# Fitting a helical minibinder to an oyster cystatin domain protein

We began with a 65-residue minibinder whose three helices all touched the target, a cystatin domain-containing protein from oysters (Ostreidae).

Target sequence: MNGQGVIALAFLLAVVSQAQGQGRGVPGGLSEQQMAGPGEQALVAKSRKEIIRRLPSWFDRPVGPFKALTYRTQTVAGTNYFIKVEIQEPRPRFIHVRINATLNNRSKVGGVKVARQYDPILYF

Starting binder: SPEIYMKSMLQYLILQNGGNITKEQQIKALKDFIEYLKEEGKSKEEIKKHSKQLIEAFKLIKKLN

Predicted structure:
């Protein structure tokens, strides 16, 4: 491995190390980023109306189906899910959604942010 | 911070693609990163530095995959 490769590897390792929760700003911190599964997809799907109500007026309509991509969690009274969501129609758009999930399948949308495809999932 | 942004972006790309990141994805990721850096008020020199770091990270990921 040459000197450029050593420098790039060190940077990538530092990036991965930071992803493991170093430098959070919130008690308990956010989990590592994870692939969304059926559970996160279901949370987003059932929250559709609430999410759409929180979108800014300039957000193009109609709003296509939501696809949960990745997420992070924080343990609170219940669980806060921070989910990166893709909306492909009428064109690819991305949002981050905070959903507080509690017992008995109750959930509430706590926030919605319009984002670029590769924007990080952060607290909001 | 640019480091946190780049970290999250690389994690997302690796999770979604298993290390096989297309050139189109790299270009879009770089565009998003540059837009972020401009929003943060980074200088032209800082943007070039951080962009180079991201490009090198993509090269390393390709070699390790």
């Amino acid at each position: 491995m040459n000197g450029q490769g050593v420098i790039a590897l060190a940077f990538l390792l530092a990036v991965v190390s930071q992803a493991q929760g170093q430098g959070r700003g919130v008690p308990g911190g956010l989990s590592e980023q994870q692939m969304a599964g059926p559970g996160e997809q279901a949370l987003v799907a059932k929250s559709r109306k609430e999410i759409i109500r929180r979108l800014p007026s300039w957000f193009d309509r109609p709003v296509g189906p939501f696809k949960a991509l990745t997420y992070r969690t924080q343990t609170v009274a219940g669980t806060n899910y921070f989910i990166k969501v893709e909306i492909q129609e009428p064109r690819p758009r991305f949002i981050h959604v905070r959903i507080n999930a509690t017992l008995n399948n109750r959930s509430k949308v706590g926030g919605v942010k319009v984002a670029r495809q590769y924007d990080p999932i952060l607290y909001f | 911070s640019p480091e946190i942004y780049m970290k999250s972006m690389l994690q997302y790309l690796i999770l979604q693609n298993g290390g096989n990141i297309t050139k189109e994805q790299q270009i879009k990721a770089l565009k998003d990163f540059i837009e972020y850096l401009k929003e943060e008020g980074k200088s032209k020199e800082e943007i070039k530095k951080h962009s180079k770091q991201l490009i090198e990270a993509f090269k390393l990921i390709k070699k390790l995959n």

The binder's first helix lay across the target's strands, loops and N-terminal helix. Its second ran beside the target loop carrying Arg116 and Tyr118, and its third met the target's N-terminal helix.

Every structure and binding outcome here was computed, and none was measured. Each mutant was built on the best design so far, the incumbent, and compared with it.

## Tyr12→Phe

The binder's Tyr12 rested against the target's Leu69, Thr70, Lys84 and Tyr118. Removing its hydroxyl was predicted to be tolerated, and the incumbent stayed. Phenylalanine kept the same neighbors, suggesting that the ring did the work here.

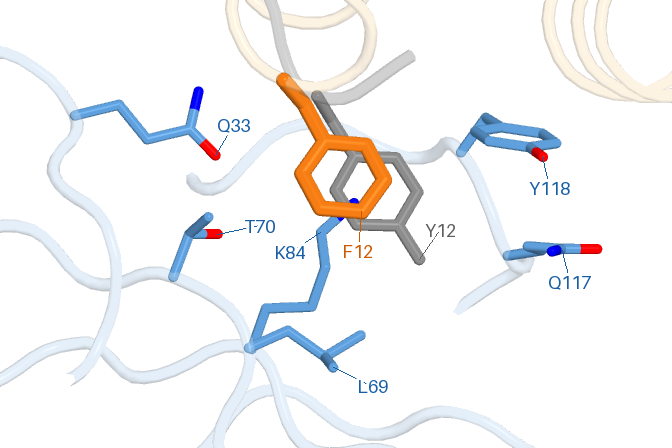
Tyr12→Phe near target Leu69, Thr70, Lys84 and Tyr118, with the old side chain gray, the new one orange and target residues blue. Only one of the repeated predictions is pictured each time, with dashes for its possible hydrogen bonds; a bond that most other predictions lack is treated as absent in the text.

## Tyr5→Met and Lys7→Asn

Binder Tyr5 lay against target Asp119 and Pro120, hydrogen-bonding to the aspartate, while Lys7 touched target Val15. The calculation neither favored nor disfavored this pair, so it was set aside. Methionine kept the packing without the hydrogen bond, and asparagine only grazed target Phe11 and Val15. That bond appeared dispensable.

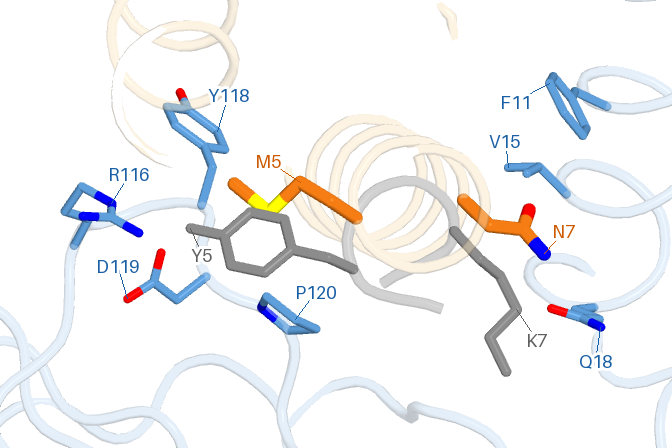
Tyr5→Met and Lys7→Asn with target Phe11, Val15, Asp119 and Pro120.

## Leu15→Ile

Leu15 of the binder sat against the target's Gln33, Gln34 and Met35. With isoleucine, predicted binding was essentially unchanged, and leucine stayed. The new side chain also reached target Ala19 and Thr70, a reminder that extra contacts need not improve a design.

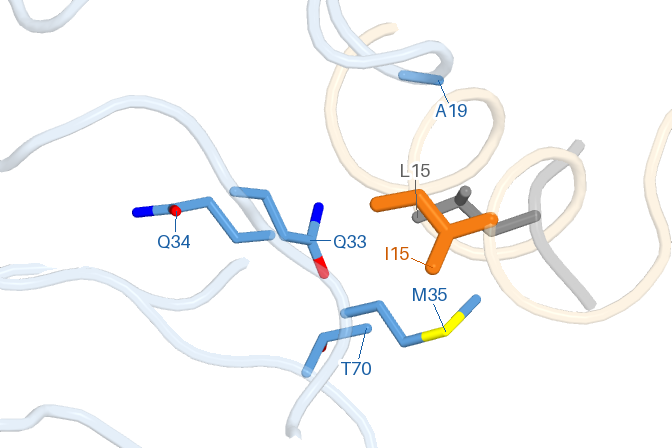
Leu15→Ile with target Ala19, Gln33, Gln34, Met35 and Thr70.

## Glu35→Asp and Ala57→Asn

Binder Glu35 formed a salt bridge with target Arg116, whereas Ala57 had no steady partner. Together the mutations were predicted to be tolerated, but did not displace the incumbent. The shorter aspartate still touched Arg116 without the salt bridge. Asparagine met target Phe11, which binder Met6 no longer reached.

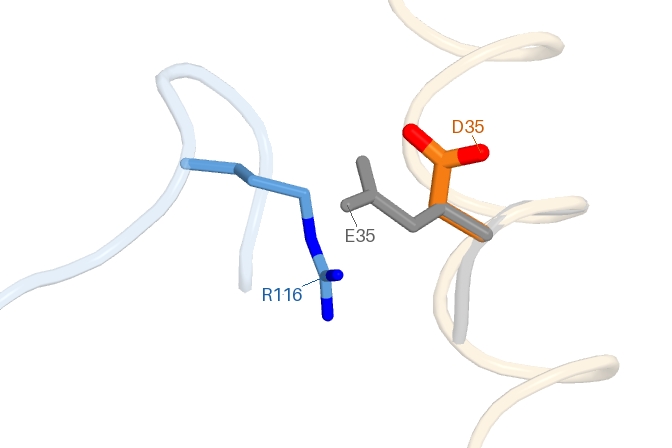
Glu35→Asp beside target Arg116, with the old binder laid onto the new pose.

## Lys7→Thr and Ala29→Val

On the binder, Lys7 touched target Val15 and Ala29 touched target Tyr118. This mutant was predicted to bind about as tightly as the incumbent and was not kept. Threonine contacted target Leu13 instead, while valine stayed against Tyr118, which apparently left room for a modestly larger neighbor.

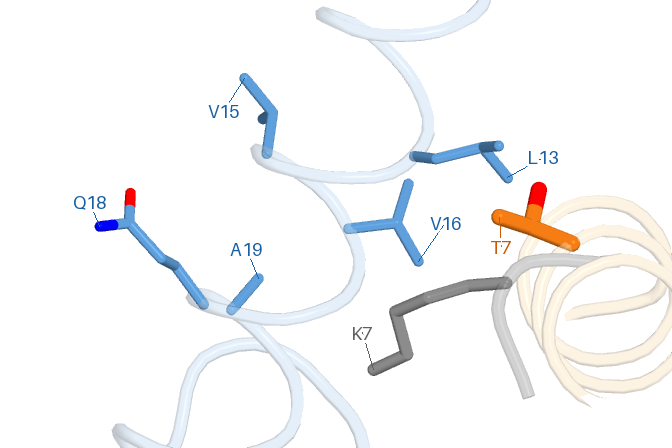
Lys7→Thr near target Leu13, Val15 and Val16.

## Lys28→Gln and Glu35→Asp

The binder's Lys28 leaned on target Tyr118, and its Glu35 paired with target Arg116. Changing both made no clear difference to predicted binding, and the starting design remained the incumbent. Glutamine preserved the Tyr118 contact, so a positive charge seemed unnecessary there. Aspartate again gave up the salt bridge.

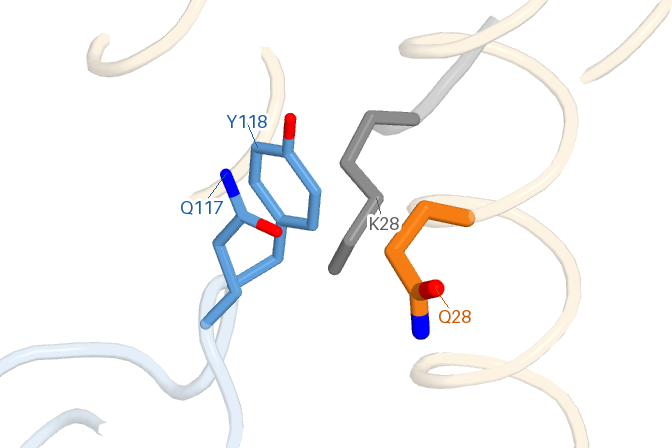
Lys28→Gln beside target Gln117 and Tyr118.

## Leu13→Tyr

Binder Leu13 was another neighbor of target Tyr118. Tyrosine here was predicted to weaken binding greatly and was rejected. It kept the contact and even added a hydrogen bond to Tyr118, but binder Asp32 lost its bond to the target's Gln117 backbone. A bulkier, more polar side chain may have fitted poorly where leucine had sufficed.

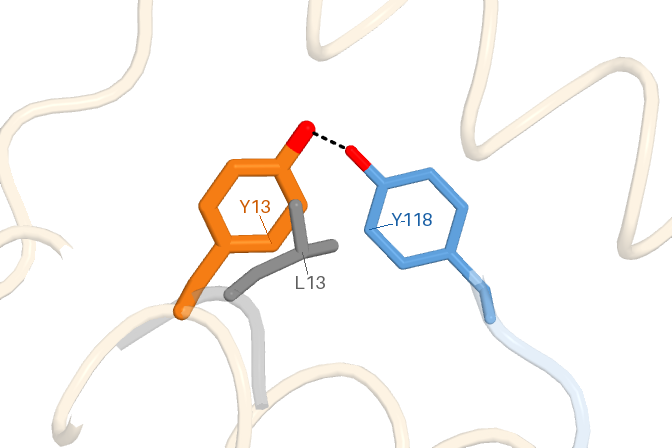
Leu13→Tyr beside target Tyr118.

## Ala29→Tyr

The methyl group of binder Ala29 met the same target residue, Tyr118. The calculation disfavored tyrosine, so alanine stayed. The new ring still touched Tyr118, but binder Asp32 lost contact with target Arg116 and its hydrogen bonds to the Gln117 and Tyr118 backbone. Unlike valine, tyrosine was probably large enough to hold the loop away.

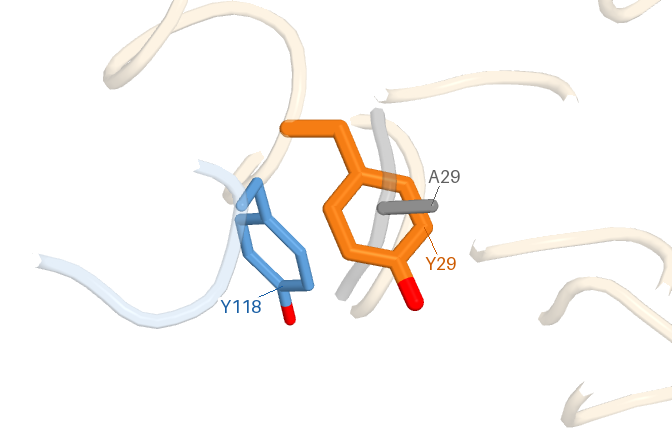
Ala29→Tyr beside target Tyr118.

## Ile4→Glu and His50→Tyr

Binder Ile4 only brushed target Leu122, and His50, in the third helix, had no steady target contact. The pair was predicted to strengthen binding, and this mutant became the incumbent. Neither new residue engaged the target consistently, although binder Leu10 now touched target Val15. The contacts did not explain the gain, and neither mutation could be credited alone.

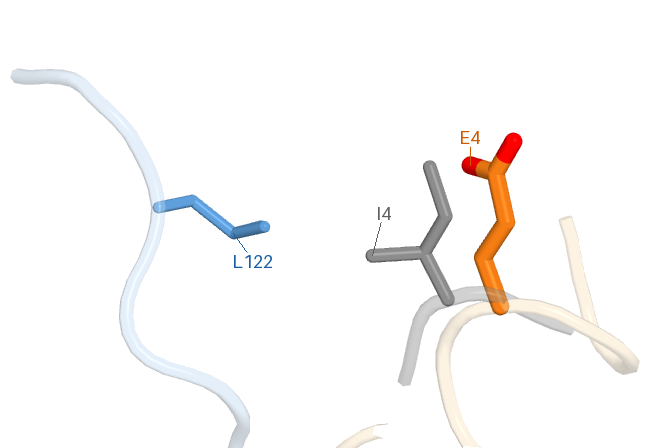
Ile4→Glu near target Leu122.

## Leu60→Phe

The binder's Leu60 nestled against Ala8, Leu9 and Leu12 of the target's N-terminal helix. With phenylalanine, the binder was predicted to bind more weakly, and the mutation was dropped. The ring missed target Ala8, and binder Ile61 lost target Leu12. This greasy patch seemed to suit a branched aliphatic chain better than a flat ring.

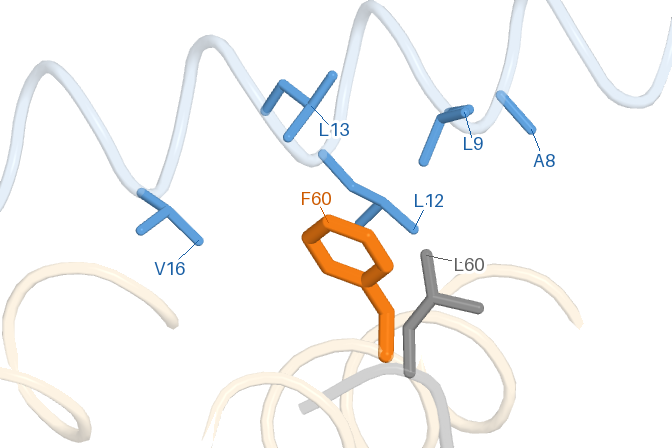
Leu60→Phe with target Ala8, Leu9 and Leu12.

## Ala29→Arg

Next, binder Ala29, still against target Tyr118, was replaced with arginine. This was predicted to be damaging, and the incumbent stood. Arginine touched Tyr118, but the pose shifted: binder Met9 left that ring and Tyr5 left target Asp119. Binder Glu4 paired with target Arg72, though Lys7 also came near that like charge. As with tyrosine, size was the likely problem.

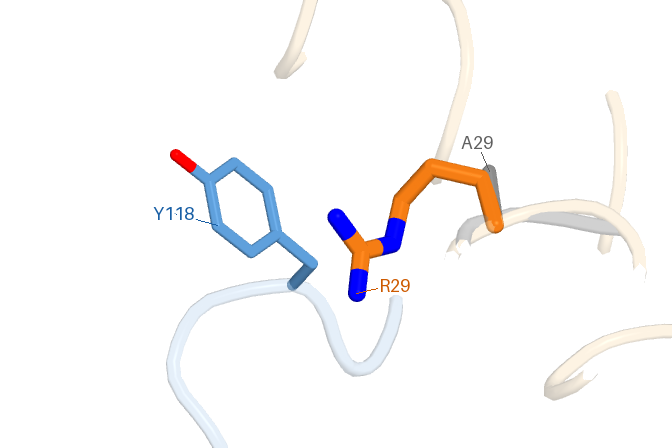
Ala29→Arg beside target Tyr118, with the old binder laid onto the new pose.

## Glu39→Val

Binder Glu39 made a salt bridge with target Arg116. Predicted binding weakened sharply with valine, which was discarded. Short and uncharged, it made no steady target contact. Since the Glu35 bridge had been lost without evident cost, Glu39 appeared to be the arginine's more important partner.

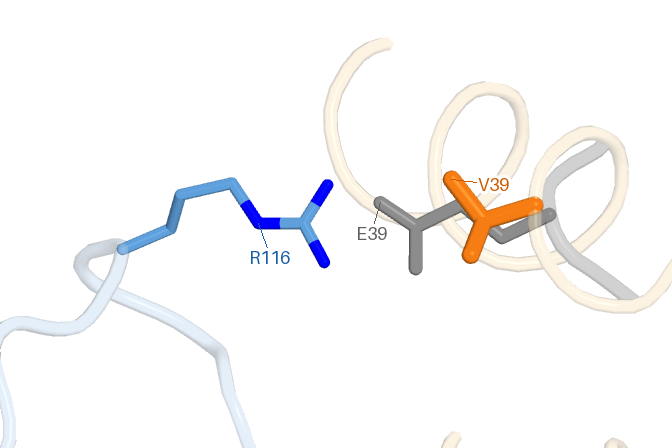
Glu39→Val near target Arg116.

## Ser8→Glu

The binder's Ser8 touched target Pro120 and made a backbone hydrogen bond with target Gln33. Glutamate was predicted to be advantageous and joined the incumbent. It kept those interactions, hydrogen-bonded to Gln33 through its side chain and formed a salt bridge with target Arg72. Its length and charge probably let it use partners that serine could not. Elsewhere, binder Glu4 gained target Leu122, Met9 gained Pro120 and Gln25 gained Tyr118.

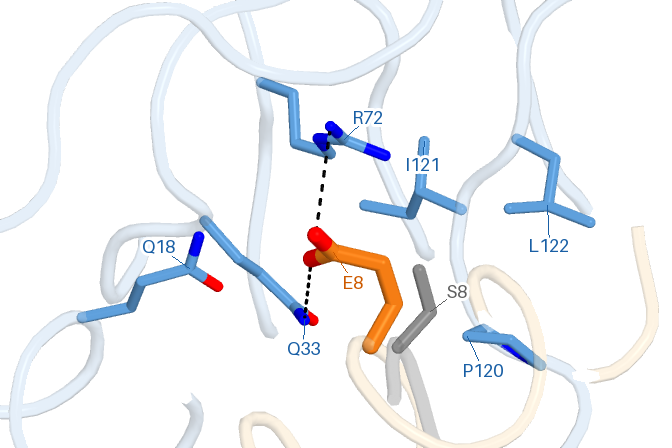
Ser8→Glu with target Gln33, Arg72 and Pro120.

## Leu13→Arg

Binder Leu13, lying against target Tyr118, was now changed to arginine. The calculation strongly disfavored it, and leucine was retained. No reliable pose emerged, so there were no contacts to interpret. Taken with the tyrosine mutant, this suggested a position that needed a compact, nonpolar side chain.

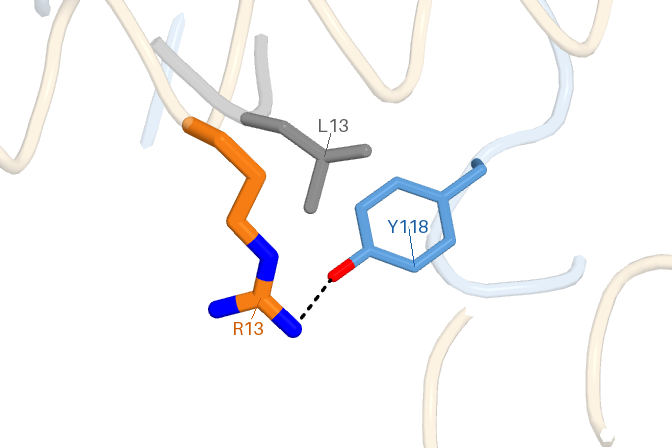
Leu13→Arg with target Tyr118.

## Glu4→Pro and Met9→Arg

In the incumbent, Glu4 touched target Leu122, and Met9 lay against target Tyr118 and Pro120. The double mutant was predicted to bind far more weakly and was abandoned. The pose moved, with proline meeting Pro120 and arginine hydrogen-bonding to Tyr118. Binder Glu8 lost its packing against target Arg72 and its side-chain bond to Gln33, pairing with target Lys84. Proline might have disturbed the helix, or arginine the hydrophobic packing; the pair could not be separated.

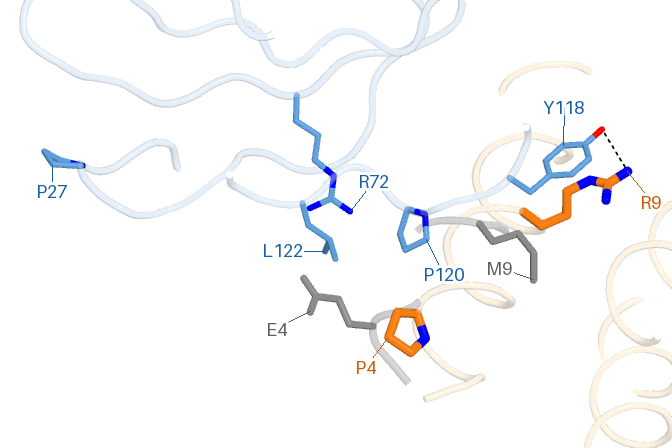
Glu4→Pro and Met9→Arg with target Arg72, Tyr118, Pro120 and Leu122.

## Gln11→Lys

Binder Gln11 hydrogen-bonded to the target's Glu32. The lysine mutant was predicted to bind more tightly and became the incumbent. One might have expected a salt bridge with that glutamate, but lysine instead lay against target Gln18 and hydrogen-bonded to it. Binder Asp32 also regained the bond to the target's Gln117 backbone that it had lost with Ser8→Glu. Either change might have helped.

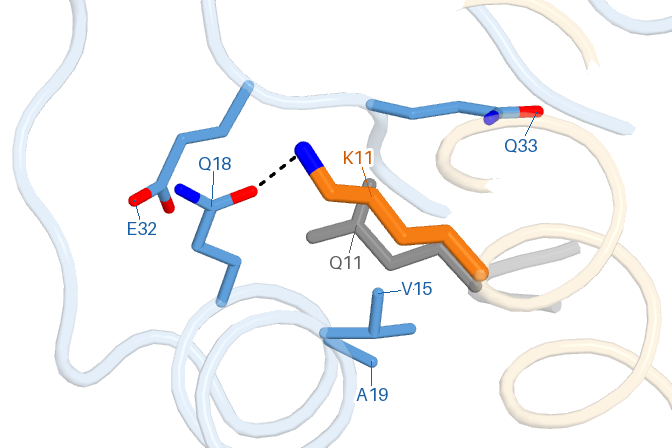
Gln11→Lys with target Gln18 and Glu32.

## The resulting design

The best design carried Ile4→Glu, Ser8→Glu, Gln11→Lys and His50→Tyr. Its interface was modelled with confidence, and it was predicted to bind far more tightly than the starting design.

Final binder: SPEEYMKEMLKYLILQNGGNITKEQQIKALKDFIEYLKEEGKSKEEIKKYSKQLIEAFKLIKKLN

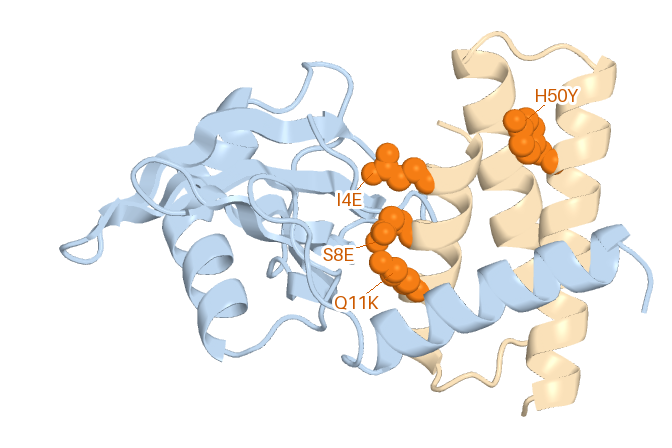
The whole final complex, with the target pale blue, the binder pale orange and side chains that differ from the start shown as orange spheres.

## What this target wants from a binder

The predictions favored a close fit around target Tyr118: an aromatic ring at binder position 12, leucine at 13 and a small residue at 29. Met9 and Asp32 completed that site, the latter bonding to the loop's backbone. On the third helix, leucine at 60 suited the target's hydrophobic N-terminal helix.

They also favored well-placed charges: binder Glu8 for target Arg72 and Gln33, Glu39 for target Arg116, and Lys11 for target Gln18. Glu4 and Tyr50 were favored as a pair, while binder positions 5, 7, 15, 28, 35 and 57 accepted the substitutions tried.

The calculation disfavored tyrosine or arginine at binder positions 13 and 29, phenylalanine at 60, valine in place of the acid at 39, and Pro4 combined with Arg9. Around the target's Tyr118, a new hydrogen bond was no substitute for a side chain that fitted.